# Shaping an antibody interface on Cas2

The site on the CRISPR-associated endoribonuclease Cas2 from *Vibrio breoganii* poses a problem of mixed chemistry. Greasy strand residues lie beside polar side chains and exposed backbone, so a binder must cover the former while leaving the latter with hydrogen-bond partners. Every structure and binding outcome described here is a computational prediction rather than a measurement.

The target sequence is: MIGILCYDICDAKRLQKMHRLACGYGVPMQYSVFLIQLSQAQLTQLAKDIENTIDNKEDNVKIYPIKHIPKEYLSDIGVTVTTDGLILT

The starting antibody Fv is: VH: QVQLQESGPGLVAPSQSLSITCTVSGFSLGPEIDNWVRQPPGKGLEWLGMILGGGITAYNSALKSRLSISKDNSKSQVFLKMNSLHTDDTARYYCARTEGGGMKYWGQGTTVTVSS VL: DIVLTQSPASLSASVGETVTITCRASGNIDKDLAWYQQKQGKSPQLLVYYTDSLADGVPSRFSGSGSGTQYSLKINSLQPDDFGSYYCQHYSVISTFGGGTKLEIK

Predicted complex (target, then binder):
């Protein structure tokens, strides 16, 4: 599954931990935004790792499949959709 | 353990195109993020671009008009194409796989000389 | 794009000394920085990723540190095998390398 991992973490220590965790699963695009391409097993493991890192009451983490993201928003974060696939800019 | 091996043309004339193949063997648990890096003789490393397992690419901004990275997952091969070669493109070309953000696995590199 | 300025460009030191190589980024890179060692005629080898995490098999006398725009690689108790070139790298959608530091025996 190809998608965008986005997060908004309220605590500075948890934010550093979340960023470090995300670097193990994807490519950083901009602060708190990562491009991921993961198998279902890797997604399940990522979800467990996120749960162990964040505060569910304060923090927000979203994973958006690429097909569910408007073309304009993809362009704003450096992703271009072409007939040949996706290009990161 | 992942192993990478580059195969390229050796000598290429100016204004022509360069094509290099990286053959990947072995298995890693992380995302498949494969990079191209070059090194001119006696100089530093220069990142050229990357490709993900699903075909998503990103390129060095200064070179992107001349670069194309593609892959064939059925053959476990990654391809670099560079158009409109100059003598300054003479370098050793590496493929490398990222794990955890750093490029953990490197091929031995292949030397490409651009000369008349 | 991020530009990495590596200092010094070359450095001479004796076995047993401690050296520090620096890498300055043109903007905040959020600790997304790796260090590589390259010996003459060989491929680069990953030493450190995410600023301060040692890659597998790397001796503990290597250490990375930094945040924001300022990063360092420290090598304690230099060994003969440590002489060669060192590169920092910022990894993102667009990756960049520093200009390198050549570490030579005094």
């Amino acid at each position: 599954m190809i998608g965008i991992l986005c997060y908004d973490i309220c605590d500075a220590k948890r934010l550093q931990k979340m960023h470090r965790l995300a670097c193990g699963y994807g490519v950083p695009m901009q602060y708190s935004v990562f491009l991921i391409q993961l198998s279902q097993a890797q997604l399940t493991q990522l979800a467990k790792d996120i749960e162990n890192t964040i505060d569910n009451k304060e923090d927000n983490v979203k994973i958006y499949p690429i097909k569910h993201i408007p073309k304009e928003y993809l362009s704003d974060i450096g992703v271009t959709v072409t007939t040949d696939g996706l290009i990161l800019t | 353990q992942v192993q990478l091996q580059e195969s390229g043309p050796g000598l290429v004339a100016p204004s022509q195109s360069l094509s290099i193949t990286c053959t990947v063997s072995g298995f890693s648990l992380g995302p498949e993020i494969d990079n191209w890096v070059r090194q001119p003789p006696g100089k530093g490393l220069e990142w050229l671009g990357m490709i993900l397992g699903g075909g998503i690419t990103a390129y060095n901004s200064a070179l992107k008009s001349r670069l194309s990275i593609s892959k064939d997952n059925s053959k476990s091969q990654v391809f670099l194409k560079m158009n409109s070669l100059h003598t300054d493109d003479t370098a050793r070309y590496y493929c490398a796989r990222t794990e955890g953000g750093g490029m953990k696995y490197w091929g031995q590199g292949t030397t490409v000389t651009v000369s008349s | 794009d991020i530009v990495l300025t590596q200092s010094p460009a070359s450095l001479s030191a004796s076995v047993g000394e401690t050296v520090t190589i620096t890498c300055r980024a043109s903007g905040n890179i959020d600790k997304d920085l790796a260090w590589y060692q390259q010996k003459q005629g060989k491929s680069p080898q990953l030493l450190v990723y995410y600023t301060d995490s040692l890659a597998d098999g790397v001796p503990s006398r290597f250490s990375g540190s930094g945040s924001g725009t300022q990063y360092s690689l420290k090598i304690n108790s230099l060994q003969p095998d440590d002489f060669g070139s060192y590169y920092c790298q910022h990894y993102s959608v667009i990756s960049t390398f520093g200009g390198g530091t050549k570490l030579e025996i005094k």

HC and LC mark the antibody's heavy and light chains, each numbered sequentially. Every candidate is compared with the reference, the best design so far.

## The heavy-chain edge and light-chain loops

The first candidate carries HC T57W in CDR-H2, where threonine makes a backbone hydrogen bond with target L88. Predicted binding is essentially unchanged, so the edit is dropped. Tryptophan keeps that bond, adds another to target L86 and lies against target D84 and G85. Contacts lost by HC G54 and A58 may offset these additions.

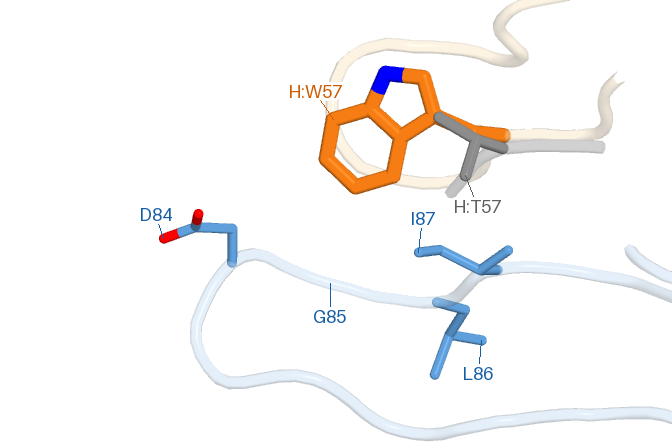
HC T57W beside target D84, G85, L86 and I87, with the old side chain gray, the new one orange and target residues blue. The close-ups each come from a single predicted structure, whose polar contacts are dashed; the discussion ignores those that don't recur across predictions.

LC S92I, in CDR-L3, replaces a serine that hydrogen-bonds to the backbone of target P28. The predicted effect is negative, and the reference stands. No reliable binding arrangement emerges, so any explanation is tentative, but isoleucine has no hydroxyl to offer that backbone.

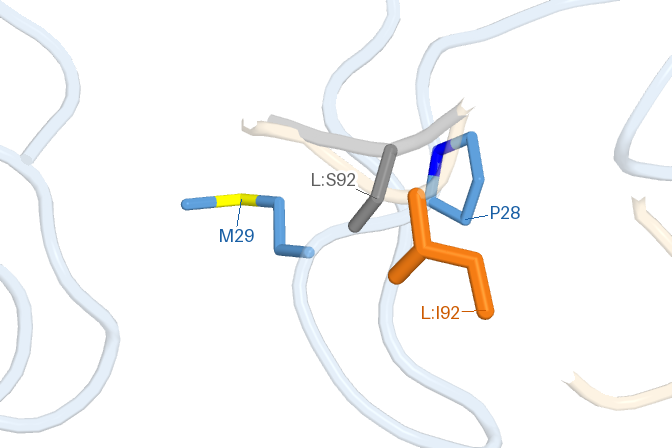
LC S92I near target P28 and M29, with the variant laid onto the earlier design's pose.

In CDR-L1, LC D30S removes an aspartate resting against target Y31. The predicted effect is neutral, and aspartate stays. Serine only grazes the ring, suggesting that this contact contributes little at this stage.

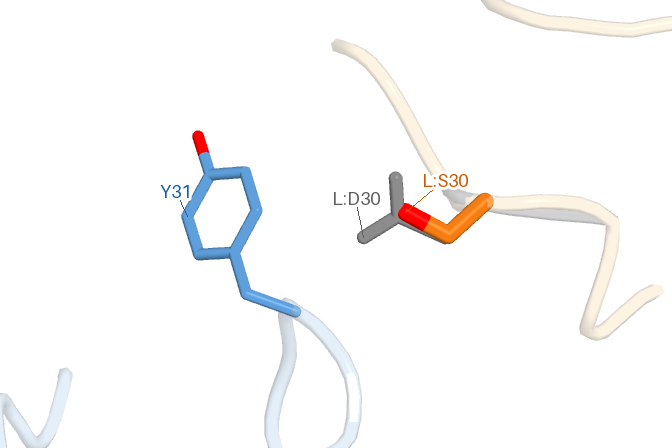
LC D30S beside target Y31, with the old binder laid onto the new pose.

LC Y50F takes the hydroxyl from a CDR-L2 tyrosine that lies against target H19 and R20. Binding is predicted to stay about the same, and the edit is not kept. Phenylalanine touches target H19 and Y31, while heavy-chain contacts move from target L88 toward Q37 and L38. The hydroxyl appears dispensable.

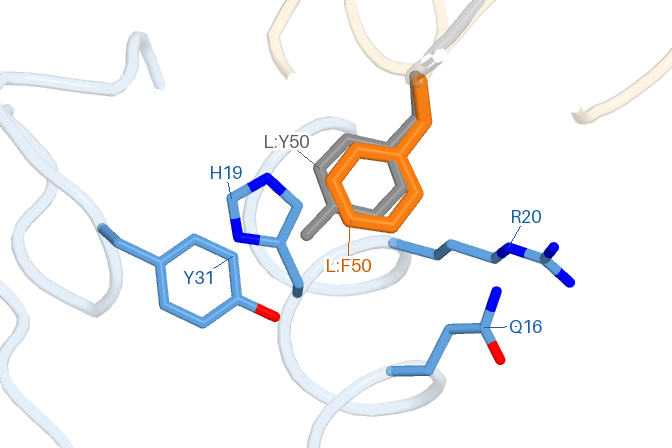
LC Y50F among target Q16, H19, R20 and Y31, with the old binder laid onto the new pose.

## Around the heavy-chain loops

HC A58S makes a polar residue of the CDR-H2 alanine touching target L88. The candidate shows neither a predicted gain nor a loss, so alanine remains. Serine finds no lasting partner, which suggests that the original contact is minor.

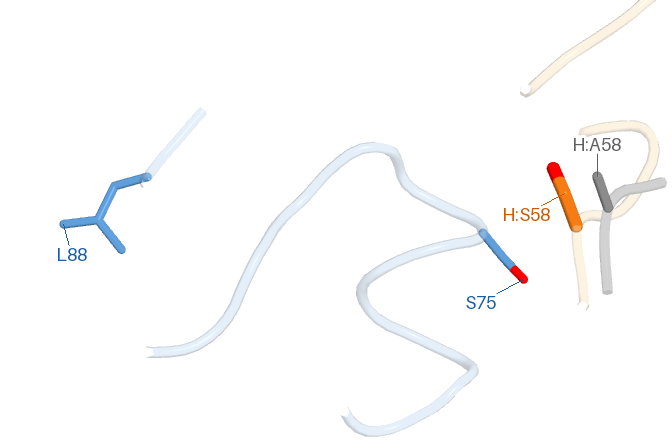
HC A58S near target S75 and L88.

Next comes HC L29N in CDR-H1, where leucine's backbone hydrogen-bonds to target Q42. Predicted binding holds level, as does the reference. Asparagine has no persistent target contact, and HC I56 and A58 release target L88 while HC L52 meets target Q37. Neither Q42 nor L88 seems essential.

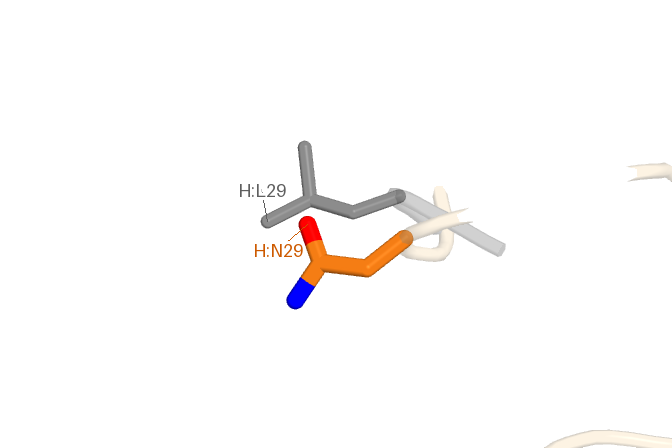
HC L29N, with the old binder laid onto the new pose and no target residue close enough to draw.

HC G100L adds a side chain in CDR-H3, where glycine just brushes target C23 and G24. The edit is predicted to strengthen binding, and this candidate becomes the reference. Leucine also only skims those residues, though HC P31 gains contact with target G26. The contacts leave the gain largely unexplained; leucine might restrict a flexible, glycine-rich loop.

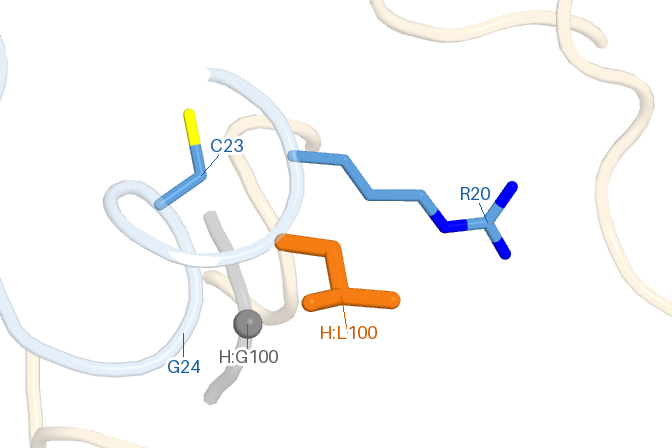
HC G100L beside target R20, C23 and G24.

## The target's helix and neighbouring strands

LC D32Y alters a CDR-L1 aspartate that hydrogen-bonds to target H19 and touches target P28. It is predicted to stabilize the complex and joins HC G100L in the reference. Tyrosine spans target H19, P28 and Q30, and the antibody repositions, giving up its CDR-H2 contacts with target L88. A broad ring against histidine and proline plausibly offers more than aspartate's hydrogen bond.

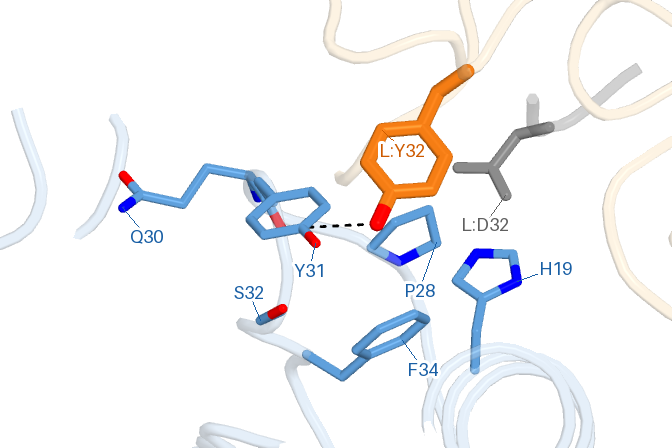
LC D32Y among target H19, P28, Q30, Y31 and F34.

HC G30H enlarges a CDR-H1 glycine in glancing contact with target G24. The result is a predicted loss, so glycine stays. Histidine only brushes target G24 and Q42, and the binder resettles: HC P31 trades target G24 and G26 for L38 and Q42, and LC Y32 stops lying against target H19. The added bulk may disturb the fit while contributing little itself.

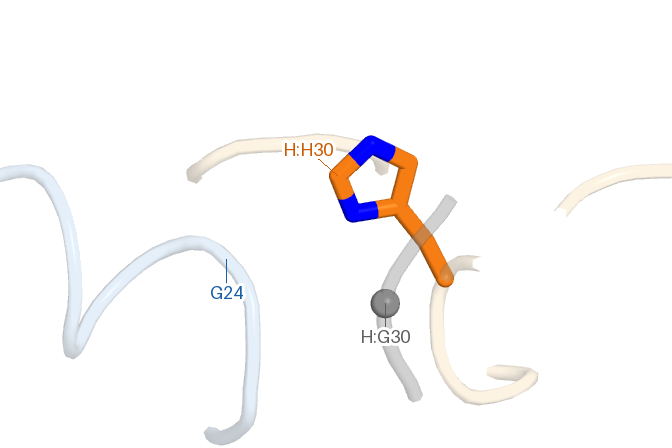
HC G30H near target G24, with the old binder laid onto the new pose.

HC I56L moves the branch point of a CDR-H2 side chain that contacts target I2, L35 and Q37. This is predicted to improve binding, and the edit is carried forward. In an adjusted pose, leucine keeps target I2 and L35, reaches target I69 and hydrogen-bonds to target Q37 through its backbone. Since the isomers are similarly greasy, shape is the likely explanation.

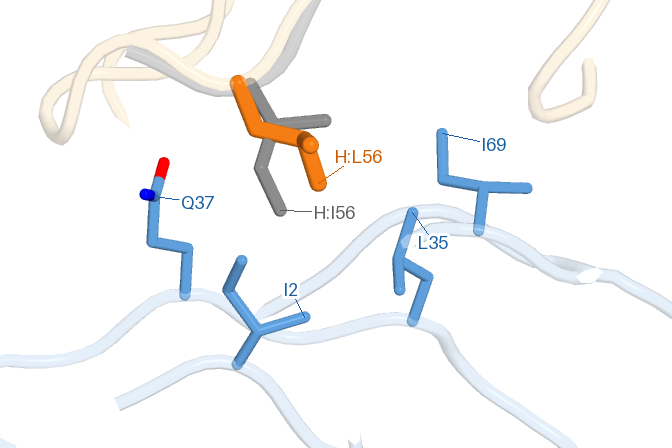
HC I56L among target I2, L35, Q37 and I69, with the old binder laid onto the new pose.

## The H19 surface and the L35 patch

In the current reference, LC Y32 hydrogen-bonds to target H19 as well as covering H19, P28 and Q30. LC Y32R substitutes a long, positively charged side chain. It is predicted to impair binding severely and is discarded. Arginine retains only target P28, the antibody moves, and HC L100 loses the contact it had developed with target C23. A flexible chain apparently cannot replace the ring's surface.

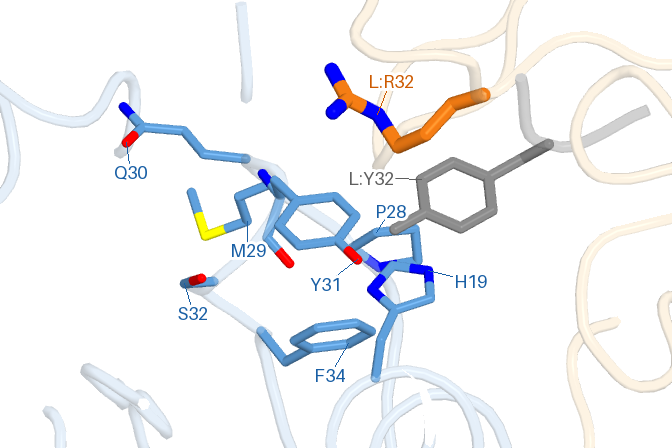
LC Y32R near target H19, P28, Q30 and Y31.

HC L56Y puts a ring in place of the leucine nestled among target I2, L35 and I69. The edit is predicted to weaken binding, so leucine remains. Tyrosine preserves the L35 and I69 contacts and the backbone bond to target Q37, but misses I2, and LC Y32 loses its hydrogen bond to target H19. This patch seems better matched to a compact aliphatic group.

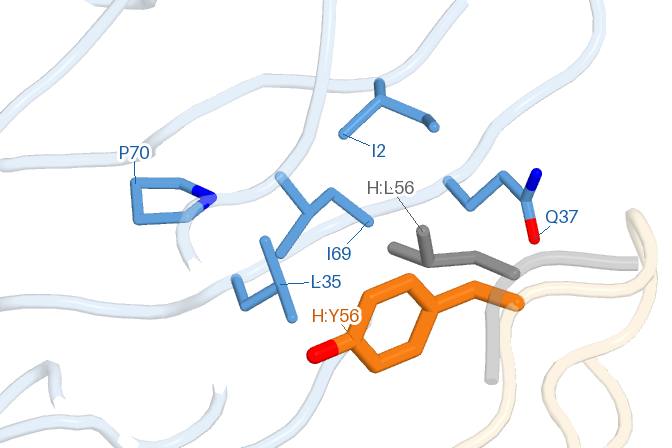
HC L56Y among target I2, L35, Q37, I69 and P70.

LC Y32V exchanges the ring over target H19, P28 and Q30 for a small hydrophobic branch. A large predicted loss leaves the reference in place. Valine touches H19 and P28 but neither reaches Q30 nor forms the hydrogen bond. As the binder reorients, HC L56 loses target I69 and HC L100 loses target C23. Hydrophobicity alone seems insufficient.

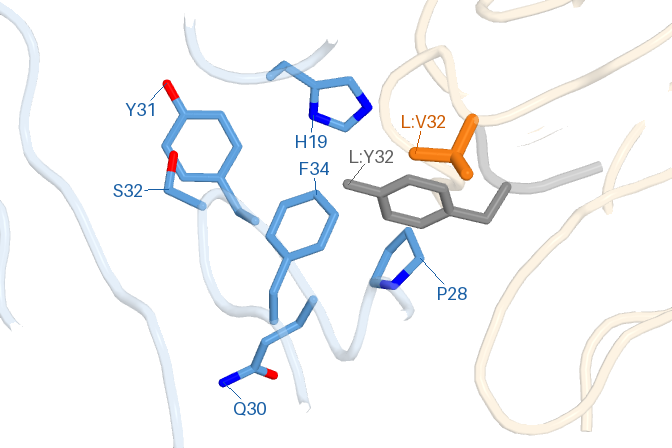
LC Y32V near target H19, P28, Q30 and F34.

LC Y32K offers the same target residues a flexible chain ending in an amine. It is predicted to destabilize the complex greatly and is set aside. Lysine touches H19 and P28 and hydrogen-bonds to the backbone of target M29 and Y31, but the Q30 contact and H19 bond disappear, as do heavy-chain contacts with target L35 and C23. The new bonds probably cannot repay those losses and the cost of shielding a charge from water.

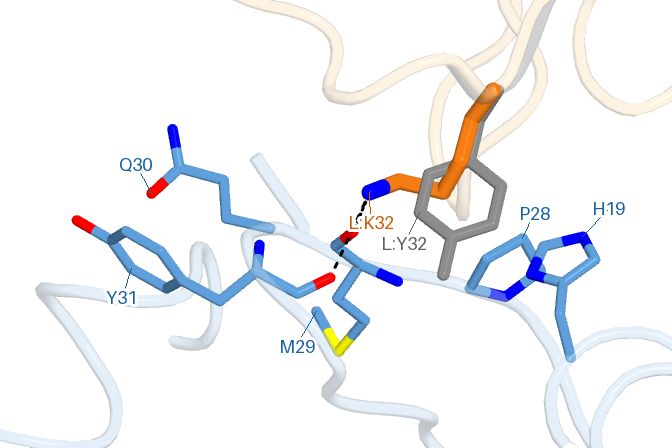
LC Y32K near target H19, P28, M29, Q30 and Y31, with the old binder laid onto the new pose.

LC Y32E brings a negative charge to the tyrosine's place beside target H19, P28 and Q30. The predicted effect is strongly negative, and tyrosine is retained. Glutamate touches H19 and P28 without the hydrogen bond or the Q30 contact. In the altered pose, LC V93 moves from target L35 toward V27, P28 and M29, while HC L56 loses target Q37 and I69. With both charges faring poorly, the missing ring is the likelier cause.

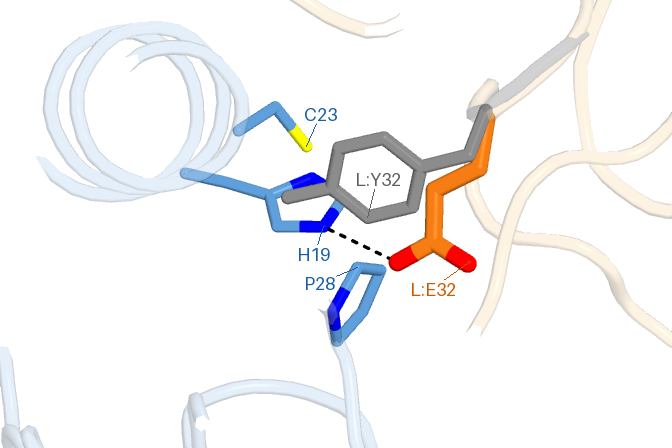
LC Y32E near target H19, C23 and P28, with the old binder laid onto the new pose.

## What this surface asks of a binder

The best design combines HC G100L, LC D32Y and HC I56L. Its interface is modelled with confidence, and it is predicted to bind far better than the starting antibody.

Its sequence is: VH: QVQLQESGPGLVAPSQSLSITCTVSGFSLGPEIDNWVRQPPGKGLEWLGMILGGGLTAYNSALKSRLSISKDNSKSQVFLKMNSLHTDDTARYYCARTELGGMKYWGQGTTVTVSS VL: DIVLTQSPASLSASVGETVTITCRASGNIDKYLAWYQQKQGKSPQLLVYYTDSLADGVPSRFSGSGSGTQYSLKINSLQPDDFGSYYCQHYSVISTFGGGTKLEIK

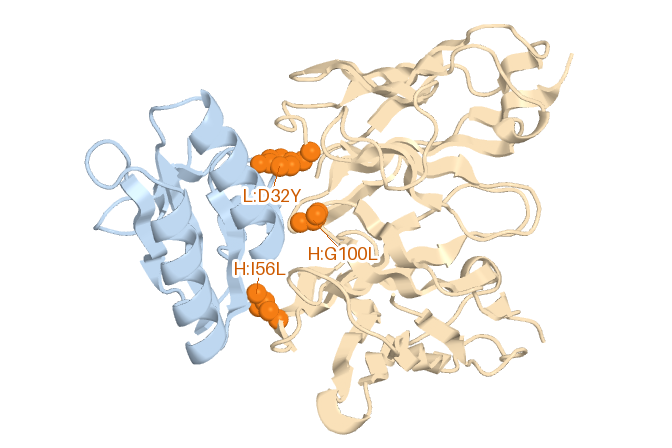
The final complex, with the target pale blue, the binder pale orange and side chains that differ from the start as orange spheres.

The predictions favor tyrosine at LC 32, covering target H19, P28 and Q30 and hydrogen-bonding to H19. They favor leucine at HC 56 against target I2, L35 and I69, with the CDR-H2 backbone bonding to target Q37. Leucine is also preferred to glycine at HC 100, beside target C23. Less certainly, LC 92 suits a small hydrogen-bond donor such as serine, which in the final model engages target Y73 and the P28 backbone.

The predictions argue against charged or small aliphatic residues at LC 32, tyrosine at HC 56, histidine at HC 30 and isoleucine at LC 92. Contacts around target L88 appear expendable, so the favored priority is a close fit at the H19 surface and the L35 patch.